# Shaping a nanobody interface against a Salinigranum tautomerase family protein

The target is a tautomerase family protein from Salinigranum. Its site is mostly helical and rich in glutamate, with some nonpolar surface and several charged loop residues.

Target sequence: MPHLRFETTATPHDRRAFTEWVTERFAEIMETGTSHVGVSLRIRDGRDLALGRAGPDEDVALVDADVRAGRTDEQRRELAVSIVERLADRWGLPEENVYLVYTEHDGRDFHLVEGALASWDETEADTGATRREE

Starting nanobody: QVQLQESGGGLVQAGGSLRLSCAASGSIILIFRFDWDRQAPGKQRELVATIRYAGITKYADSVKGRFTISRDNAKNTVYLQMNSLKPEDTAVYYCNAEVSRRSRPSEDYWGQGTQVTVSS

Modelled complex:
Amino acid sequence: MPHLRFETTATPHDRRAFTEWVTERFAEIMETGTSHVGVSLRIRDGRDLALGRAGPDEDVALVDADVRAGRTDEQRRELAVSIVERLADRWGLPEENVYLVYTEHDGRDFHLVEGALASWDETEADTGATRREE
Amino acid sequence: QVQLQESGGGLVQAGGSLRLSCAASGSIILIFRFDWDRQAPGKQRELVATIRYAGITKYADSVKGRFTISRDNAKNTVYLQMNSLKPEDTAVYYCNAEVSRRSRPSEDYWGQGTQVTVSS
């Protein structure tokens, strides 16, 4: 369901481990399955990415989280703090230089080959995802 | 730094109820997870219930339907409402918290435990 896009000037290691961690952490916090979680990571030259509070030699990260509407403020805050902590711990980013923005969309705006999520969305919205629990 | 303090333990008759509390204090951004664990004499410590910041809960099978975990995020406090208590619930109950702090990786902290004794 979500599209999580990361841009950073940091020089990361273990990039696969990071995108996998984000996928699992999202699924846990948002009570959903992993199969519809999209994560991308782009490494930027320090001249190509800026955050107004950051000094010229400081690393930054910008995070766009396109998510389905219906989650709580607490779920969004838990995920945001978790991501900030992970970036700081693993890649050395100053915590204050991580900026995450949520954009919520109706489920009908999310499309896979199976169709738009809103077309079967009422049951999934109540439970998070079709695979959340068995 | 970060300290956890349990309260609310005691002696109760079988079928009775108790409410445990655990308050976290110190430099805290948020507490990702609270757990209640218990350890009976001669037994291994076992997870009783867990609750995440967002309110997601899980329970050990032995307590489902009888125990309810809840939290107050503004007070950094977790509660365990224990109903229909059985002698088998007799144990020291421990609070555990996964705490996010500024400029440090999150870490688990433990309280010192509170005794719950259920008499038949």
């Amino acid at each position: 369901m979500p599209h999580l896009r990361f841009e950073t000037t940091a020089t990361p290691h273990d990039r696969r481990a990071f995108t996998e961690w984000v996928t699992e952490r999202f699924a846990e916090i948002m009570e959903t399955g992993t199969s519809h979680v999209g994560v991308s990571l782009r490494i930027r030259d320090g001249r190509d990415l800026a955050l107004g509070r950051a000094g010229p030699d400081e690393d930054v990260a910008l995070v766009d989280a396109d998510v389905r509407a219906g989650r709580t403020d607490e779920q969004r805050r838990e995920l945001a703090v978790s991501i900030v902590e992970r970036l700081a711990d693993r890649w050395g980013l100053p915590e204050e230089n991580v900026y995450l923005v949520y954009t919520e969309h109706d489920g009908r705006d999310f499309h896979l080959v199976e169709g738009a999520l809103a077309s079967w969305d009422e049951t999934e919205a109540d439970t998070g995802a079709t695979r959340r629990e068995e | 730094q970060v300290q956890l303090q349990e309260s609310g333990g005691g002696l109760v008759q079988a079928g009775g109820s108790l409410r445990l509390s655990c308050a976290a204090s110190g430099s805290i951004i948020l507490i990702f997870r609270f757990d209640w664990d218990r350890q009976a004499p001669g037994k291994q410590r076992e997870l009783v219930a867990t609750i995440r910041y967002a309110g997601i809960t899980k329970y050990a099978d032995s307590v489902k339907g009888r125990f309810t975990i809840s939290r107050d995020n503004a007070k950094n406090t977790v509660y365990l409402q224990m109903n229909s208590l059985k002698p088998e619930d007799t144990a020291v109950y421990y609070c555990n918290a996964e705490v996010s702090r500024r400029s440090r990786p999150s870490e688990d902290y433990w309280g010192q435990g509170t005794q719950v004794t259920v008499s038949s």

All structures and binding outcomes here are computed rather than measured. Numbering runs sequentially along each chain, without an antibody scheme.

In the starting model, binder I29, L30 and F32 of CDR1 gather around target V81. CDR2 meets target E74, Q75, R77 and E78, among others, while CDR3 reaches target E85, D89, E95 and E96. Each mutant is built from and compared with the working design, the best so far.

## 1. Y53L, R101G and R104E

With Y53L, R101G and R104E in place, predicted binding is far weaker than for the starting design. Binder Y53 originally lies against target E74, R77 and E78, while the two CDR3 arginines only graze acidic residues. The mutant cannot be placed reliably. Losing the ring or making CDR3 more negative could each be responsible.

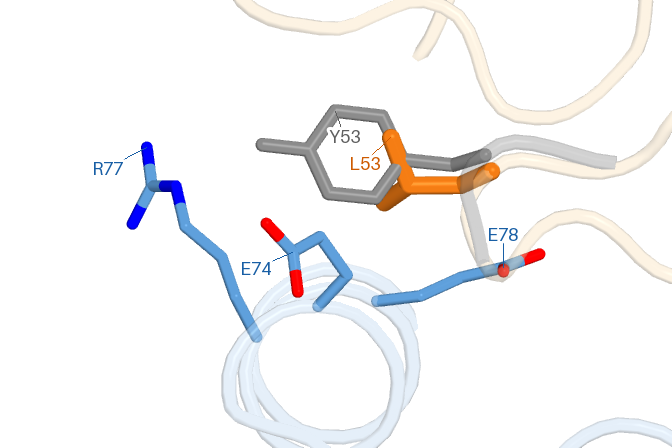
Y53L is overlaid on the earlier pose beside target E74, R77 and E78, with the old side chain gray, the new one orange and target residues blue. Dashes in these pictures mark polar contacts in a single prediction; the discussion ignores those that don't recur across predictions.

## 2. S106R

Introduced into the working design, S106R produces a predicted loss in binding. In CDR3, S106 hydrogen-bonds to target E85 through both backbone and side chain. The mutant's pose is uncertain, but arginine may be too long to preserve that arrangement, despite its complementary charge.

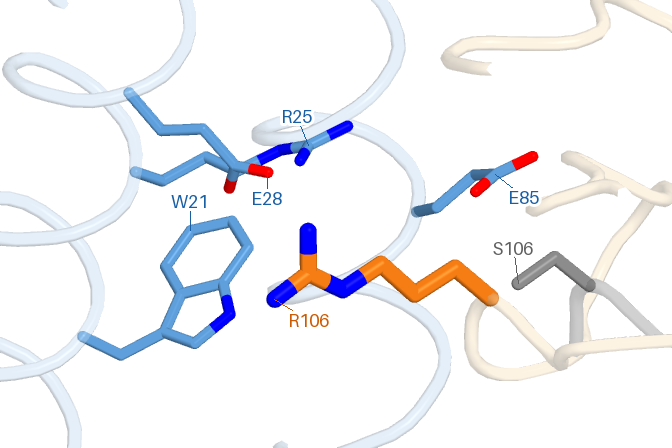
S106R is shown with target W21, R25, E28 and E85.

## 3. F32K

F32K seems binding-neutral in the prediction. Binder F32 contacts target E78, V81 and S82; lysine keeps S82 and forms a salt bridge with E85. That gain may offset the lost ring packing, along with lost contacts from binder I29 and the S106 backbone. The edit is not kept.

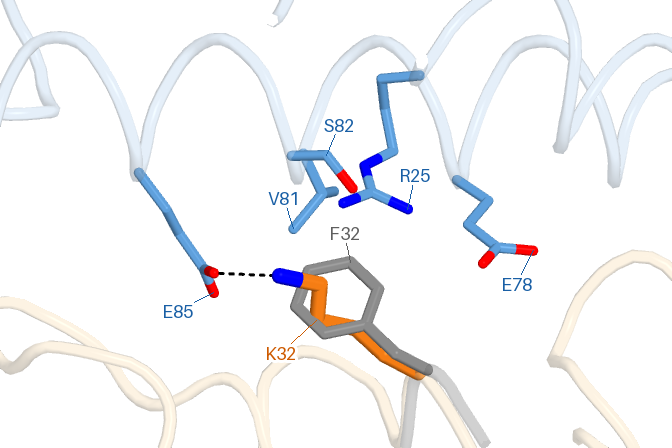
F32K is shown with target E78, V81, S82 and E85.

## 4. Y53N

Predicted binding with Y53N worsens. No dependable pose emerges, but a small polar amide probably cannot replace the broad surface that this CDR2 ring offers to target E74, R77 and E78.

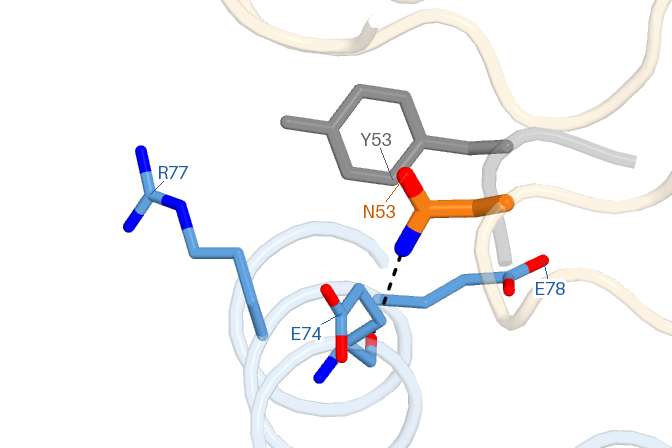
Y53N is shown with target E74, R77 and E78.

## 5. S103V

With S103V in place, computed binding is far weaker than for the working design. Binder S103 makes a backbone hydrogen bond to target E95. Branched valine may crowd or reshape this part of CDR3, although the mutant's placement is too uncertain to tell.

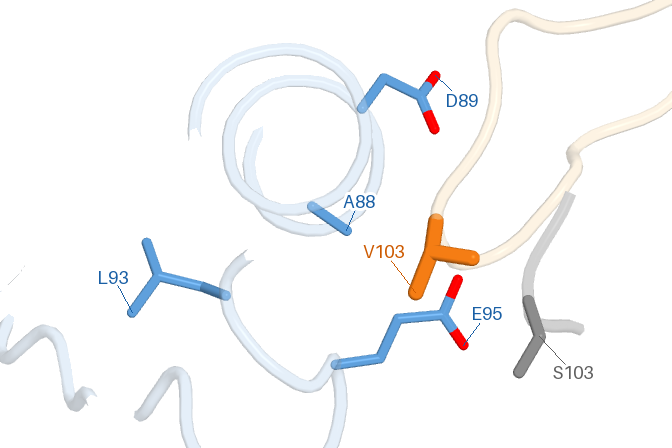
S103V is overlaid on the earlier pose near target A88, D89, L93 and E95.

## 6. R52K, R104N and P105N

Together, R52K, R104N and P105N produce a large predicted loss in binding. Beforehand, binder R52 forms salt bridges with target E28 and E78, binder P105 rests against target D89, and binder R104 makes only glancing contact. Shorter reach, reduced charge or a looser CDR3 could matter, but the new contacts are unresolved.

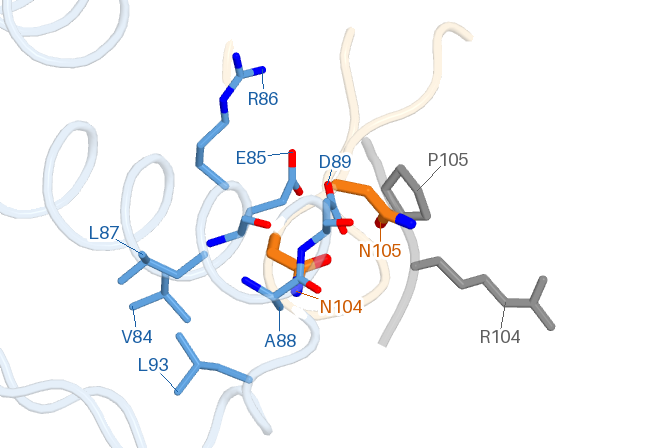
R104N and P105N are overlaid on the earlier pose near target E85, A88 and D89.

## 7. I29S, F32Y and I56T

The combination of I29S, F32Y and I56T seems to hurt modelled binding severely. Binder I29 and F32 originally touch target V81, and binder I56 touches target E31. All three edits add polarity at packing positions, a plausible cost, though there is no trustworthy pose and no single edit can be blamed.

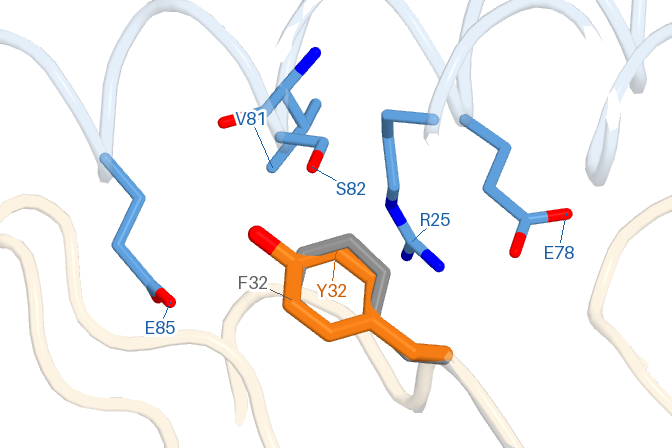
F32Y is overlaid on the earlier pose near target E78, V81 and S82.

## 8. S100Y

Predicted binding with S100Y improves greatly. Serine at this CDR3 position hydrogen-bonds to target E85, whereas tyrosine lies across V81 and E85 and hydrogen-bonds to E95. The ring probably covers surface that serine cannot reach. Binder F32 and R52 also gain packing against target E85 and E78, respectively, while binder I29 leaves target V81. This mutant becomes the working design.

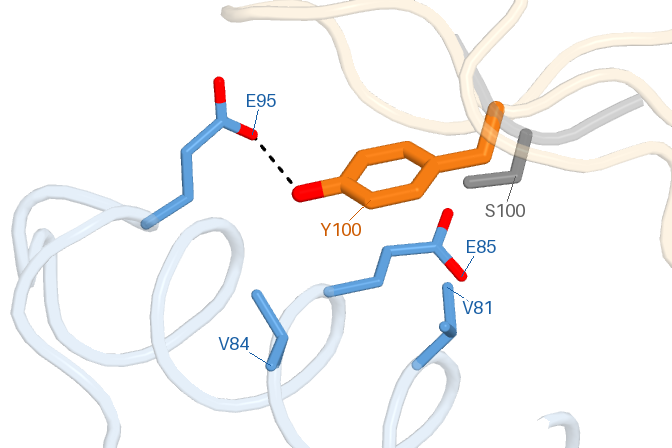
S100Y is shown with target V81, V84, E85 and E95.

## 9. Y53F, T57Y and S103G

With Y53F, T57Y and S103G in place, predicted binding is stronger than for the working design. Binder F53 retains the tyrosine's contacts, and G103 retains the backbone bond to target E95. In CDR2, Y57 now lies against target R131 and R132, where threonine has no lasting contact.

Aromatic rings pair well with arginine, so this contact may contribute, but its effect is not isolated. All three edits are carried forward, although binder R52 and R102 lose salt bridges to target E28 and E95, respectively.

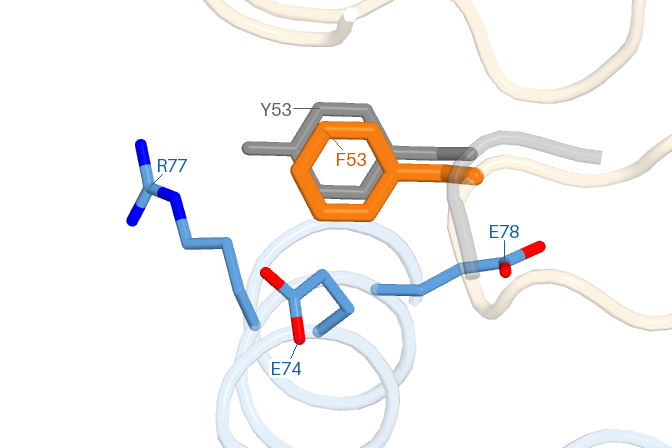
Y53F is shown with target E74, R77 and E78.

## 10. Y100F

Introduced into the working design, Y100F produces no net change in predicted binding. Phenylalanine still covers target V81 and E85, and replaces the hydrogen bond to E95 with packing. This suggests that the ring matters more than its hydroxyl. The binder keeps Y100.

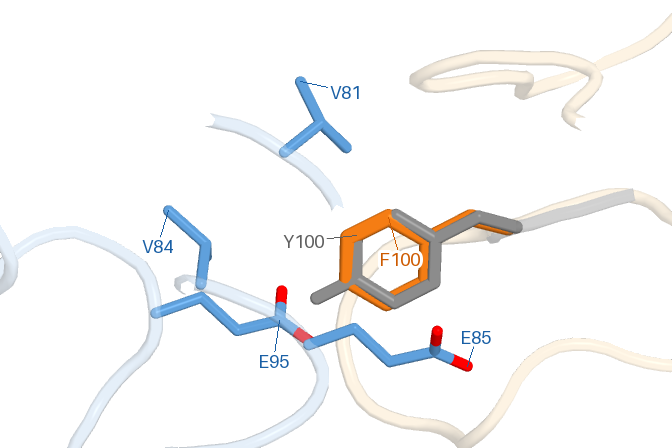
Y100F is shown with target V81, V84, E85 and E95.

## 11. A54H

A54H seems to hurt computed binding badly. In CDR2, A54 touches target Q75 and makes a backbone hydrogen bond to E78. Histidine keeps both, adding contacts with target I29 and E74 and another bond to E78, while binder I56 loses contact with target I29. These changes do not readily explain so large a loss, though crowding is possible.

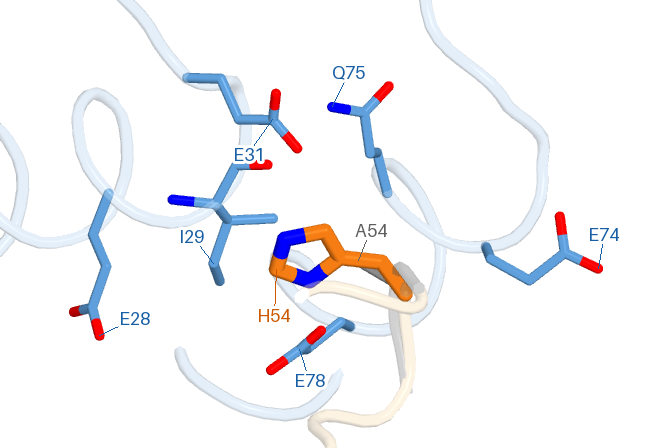
A54H is shown with target I29, E74, Q75 and E78.

## 12. L30R

Predicted binding with L30R worsens sharply. Binder L30 makes a nonpolar contact with target V81. The mutant has no reliable placement, but a long, charged side chain probably suits this patch poorly, even with glutamates nearby.

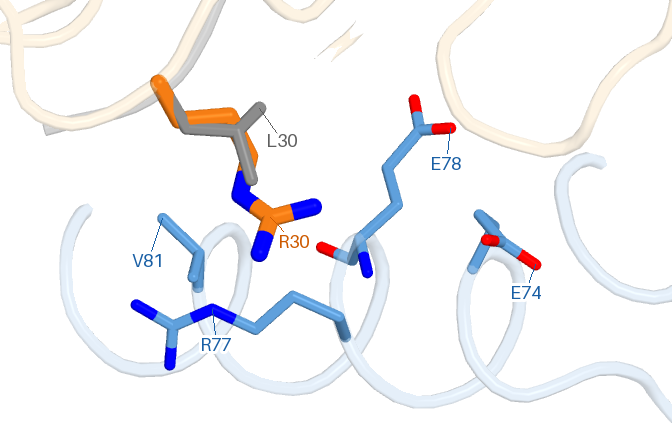
L30R is overlaid on the earlier pose near target E74, R77, E78 and V81.

## 13. L30I, I31V and Y100F

With L30I, I31V and Y100F in place, modelled binding is far weaker than for the working design. Binder L30 and Y100 both contact target V81 beforehand, while binder I31 has no consistent partner. The new contacts cannot be assigned. Since Y100F alone is about neutral, the loss presumably involves the CDR1 edits or the combination.

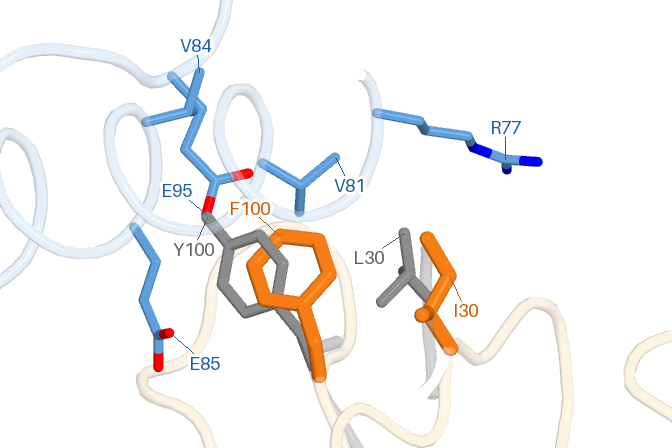
Y100F and L30I are shown with target R77, V81, E85 and E95.

## 14. P105Y

Introduced into the working design, P105Y produces a predicted loss in binding. Both residues rest against target D89, so the contacts leave the result unexplained. Proline may help by restraining the CDR3 backbone.

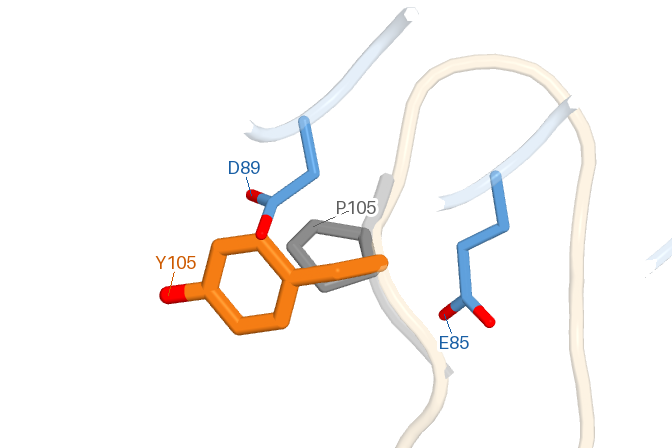
P105Y is shown with target E85 and D89.

## 15. I31V

I31V alone seems neutral for predicted binding. Neither side chain at this CDR1 position steadily engages the target, which may explain the tolerance. The edit is not kept.

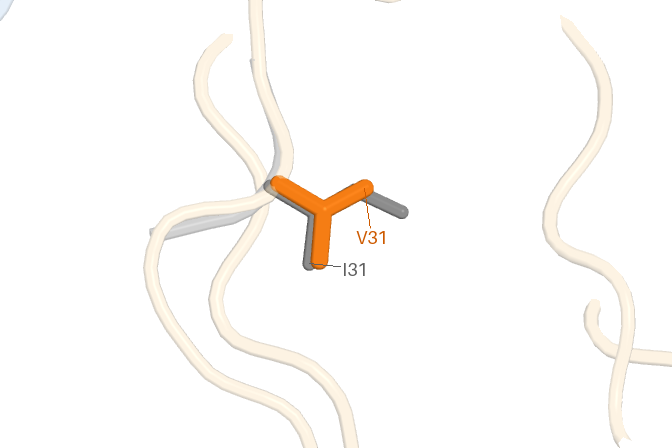
I31V is shown with no target residue close enough to draw.

## 16. L30I

Predicted binding with L30I holds. Isoleucine preserves leucine's nonpolar contact with target V81, and the working design stays unchanged. L30I, I31V and Y100F are thus each tolerated alone but strongly disfavored together, so conservative edits need not combine harmlessly.

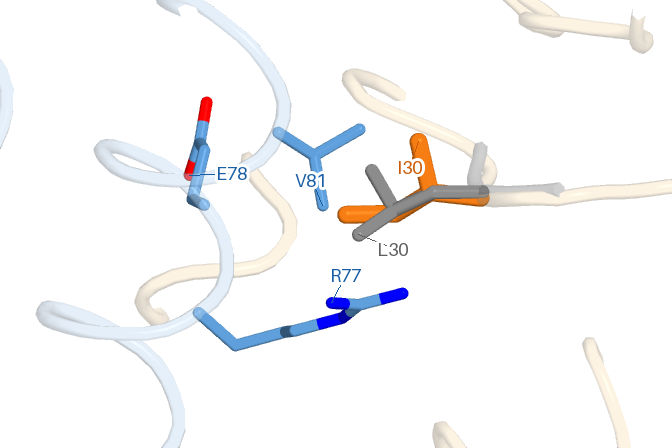
L30I is shown with target R77, E78 and V81.

## The final design and what the target favors

The best design is mutant 9, which carries Y53F, T57Y, S100Y and S103G. Its predicted binding is far better than that of the starting nanobody, and its interface is modelled with moderate confidence.

Final sequence: QVQLQESGGGLVQAGGSLRLSCAASGSIILIFRFDWDRQAPGKQRELVATIRFAGIYKYADSVKGRFTISRDNAKNTVYLQMNSLKPEDTAVYYCNAEVYRRGRPSEDYWGQGTQVTVSS

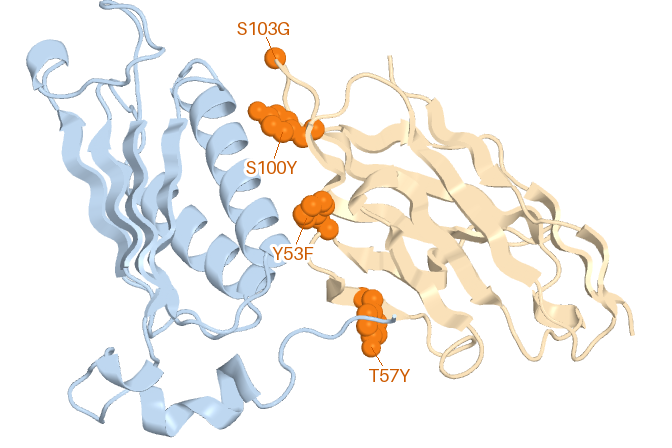
The final complex shows the target in pale blue and the binder in pale orange, with side chains that differ from the start as orange spheres.

Although the site is acidic, the predictions favor nonpolar and aromatic packing. Around target V81, they favor an aliphatic residue at binder position 30 and a ring at 100, supported by F32, where lysine is also tolerated. In CDR2, they favor a ring at 53 against target E74, R77 and E78, a small residue at 54, and possibly tyrosine at 57 against target R131 and R132.

Binder R52 and R102 supply salt bridges to target E78 and E96. CDR3 fares best with serine or glycine at 103, proline at 105 and serine at 106. The predictions disfavor arginine at 30 or 106, extra bulk at 54 or 103, and combining individually neutral edits without evaluating them together.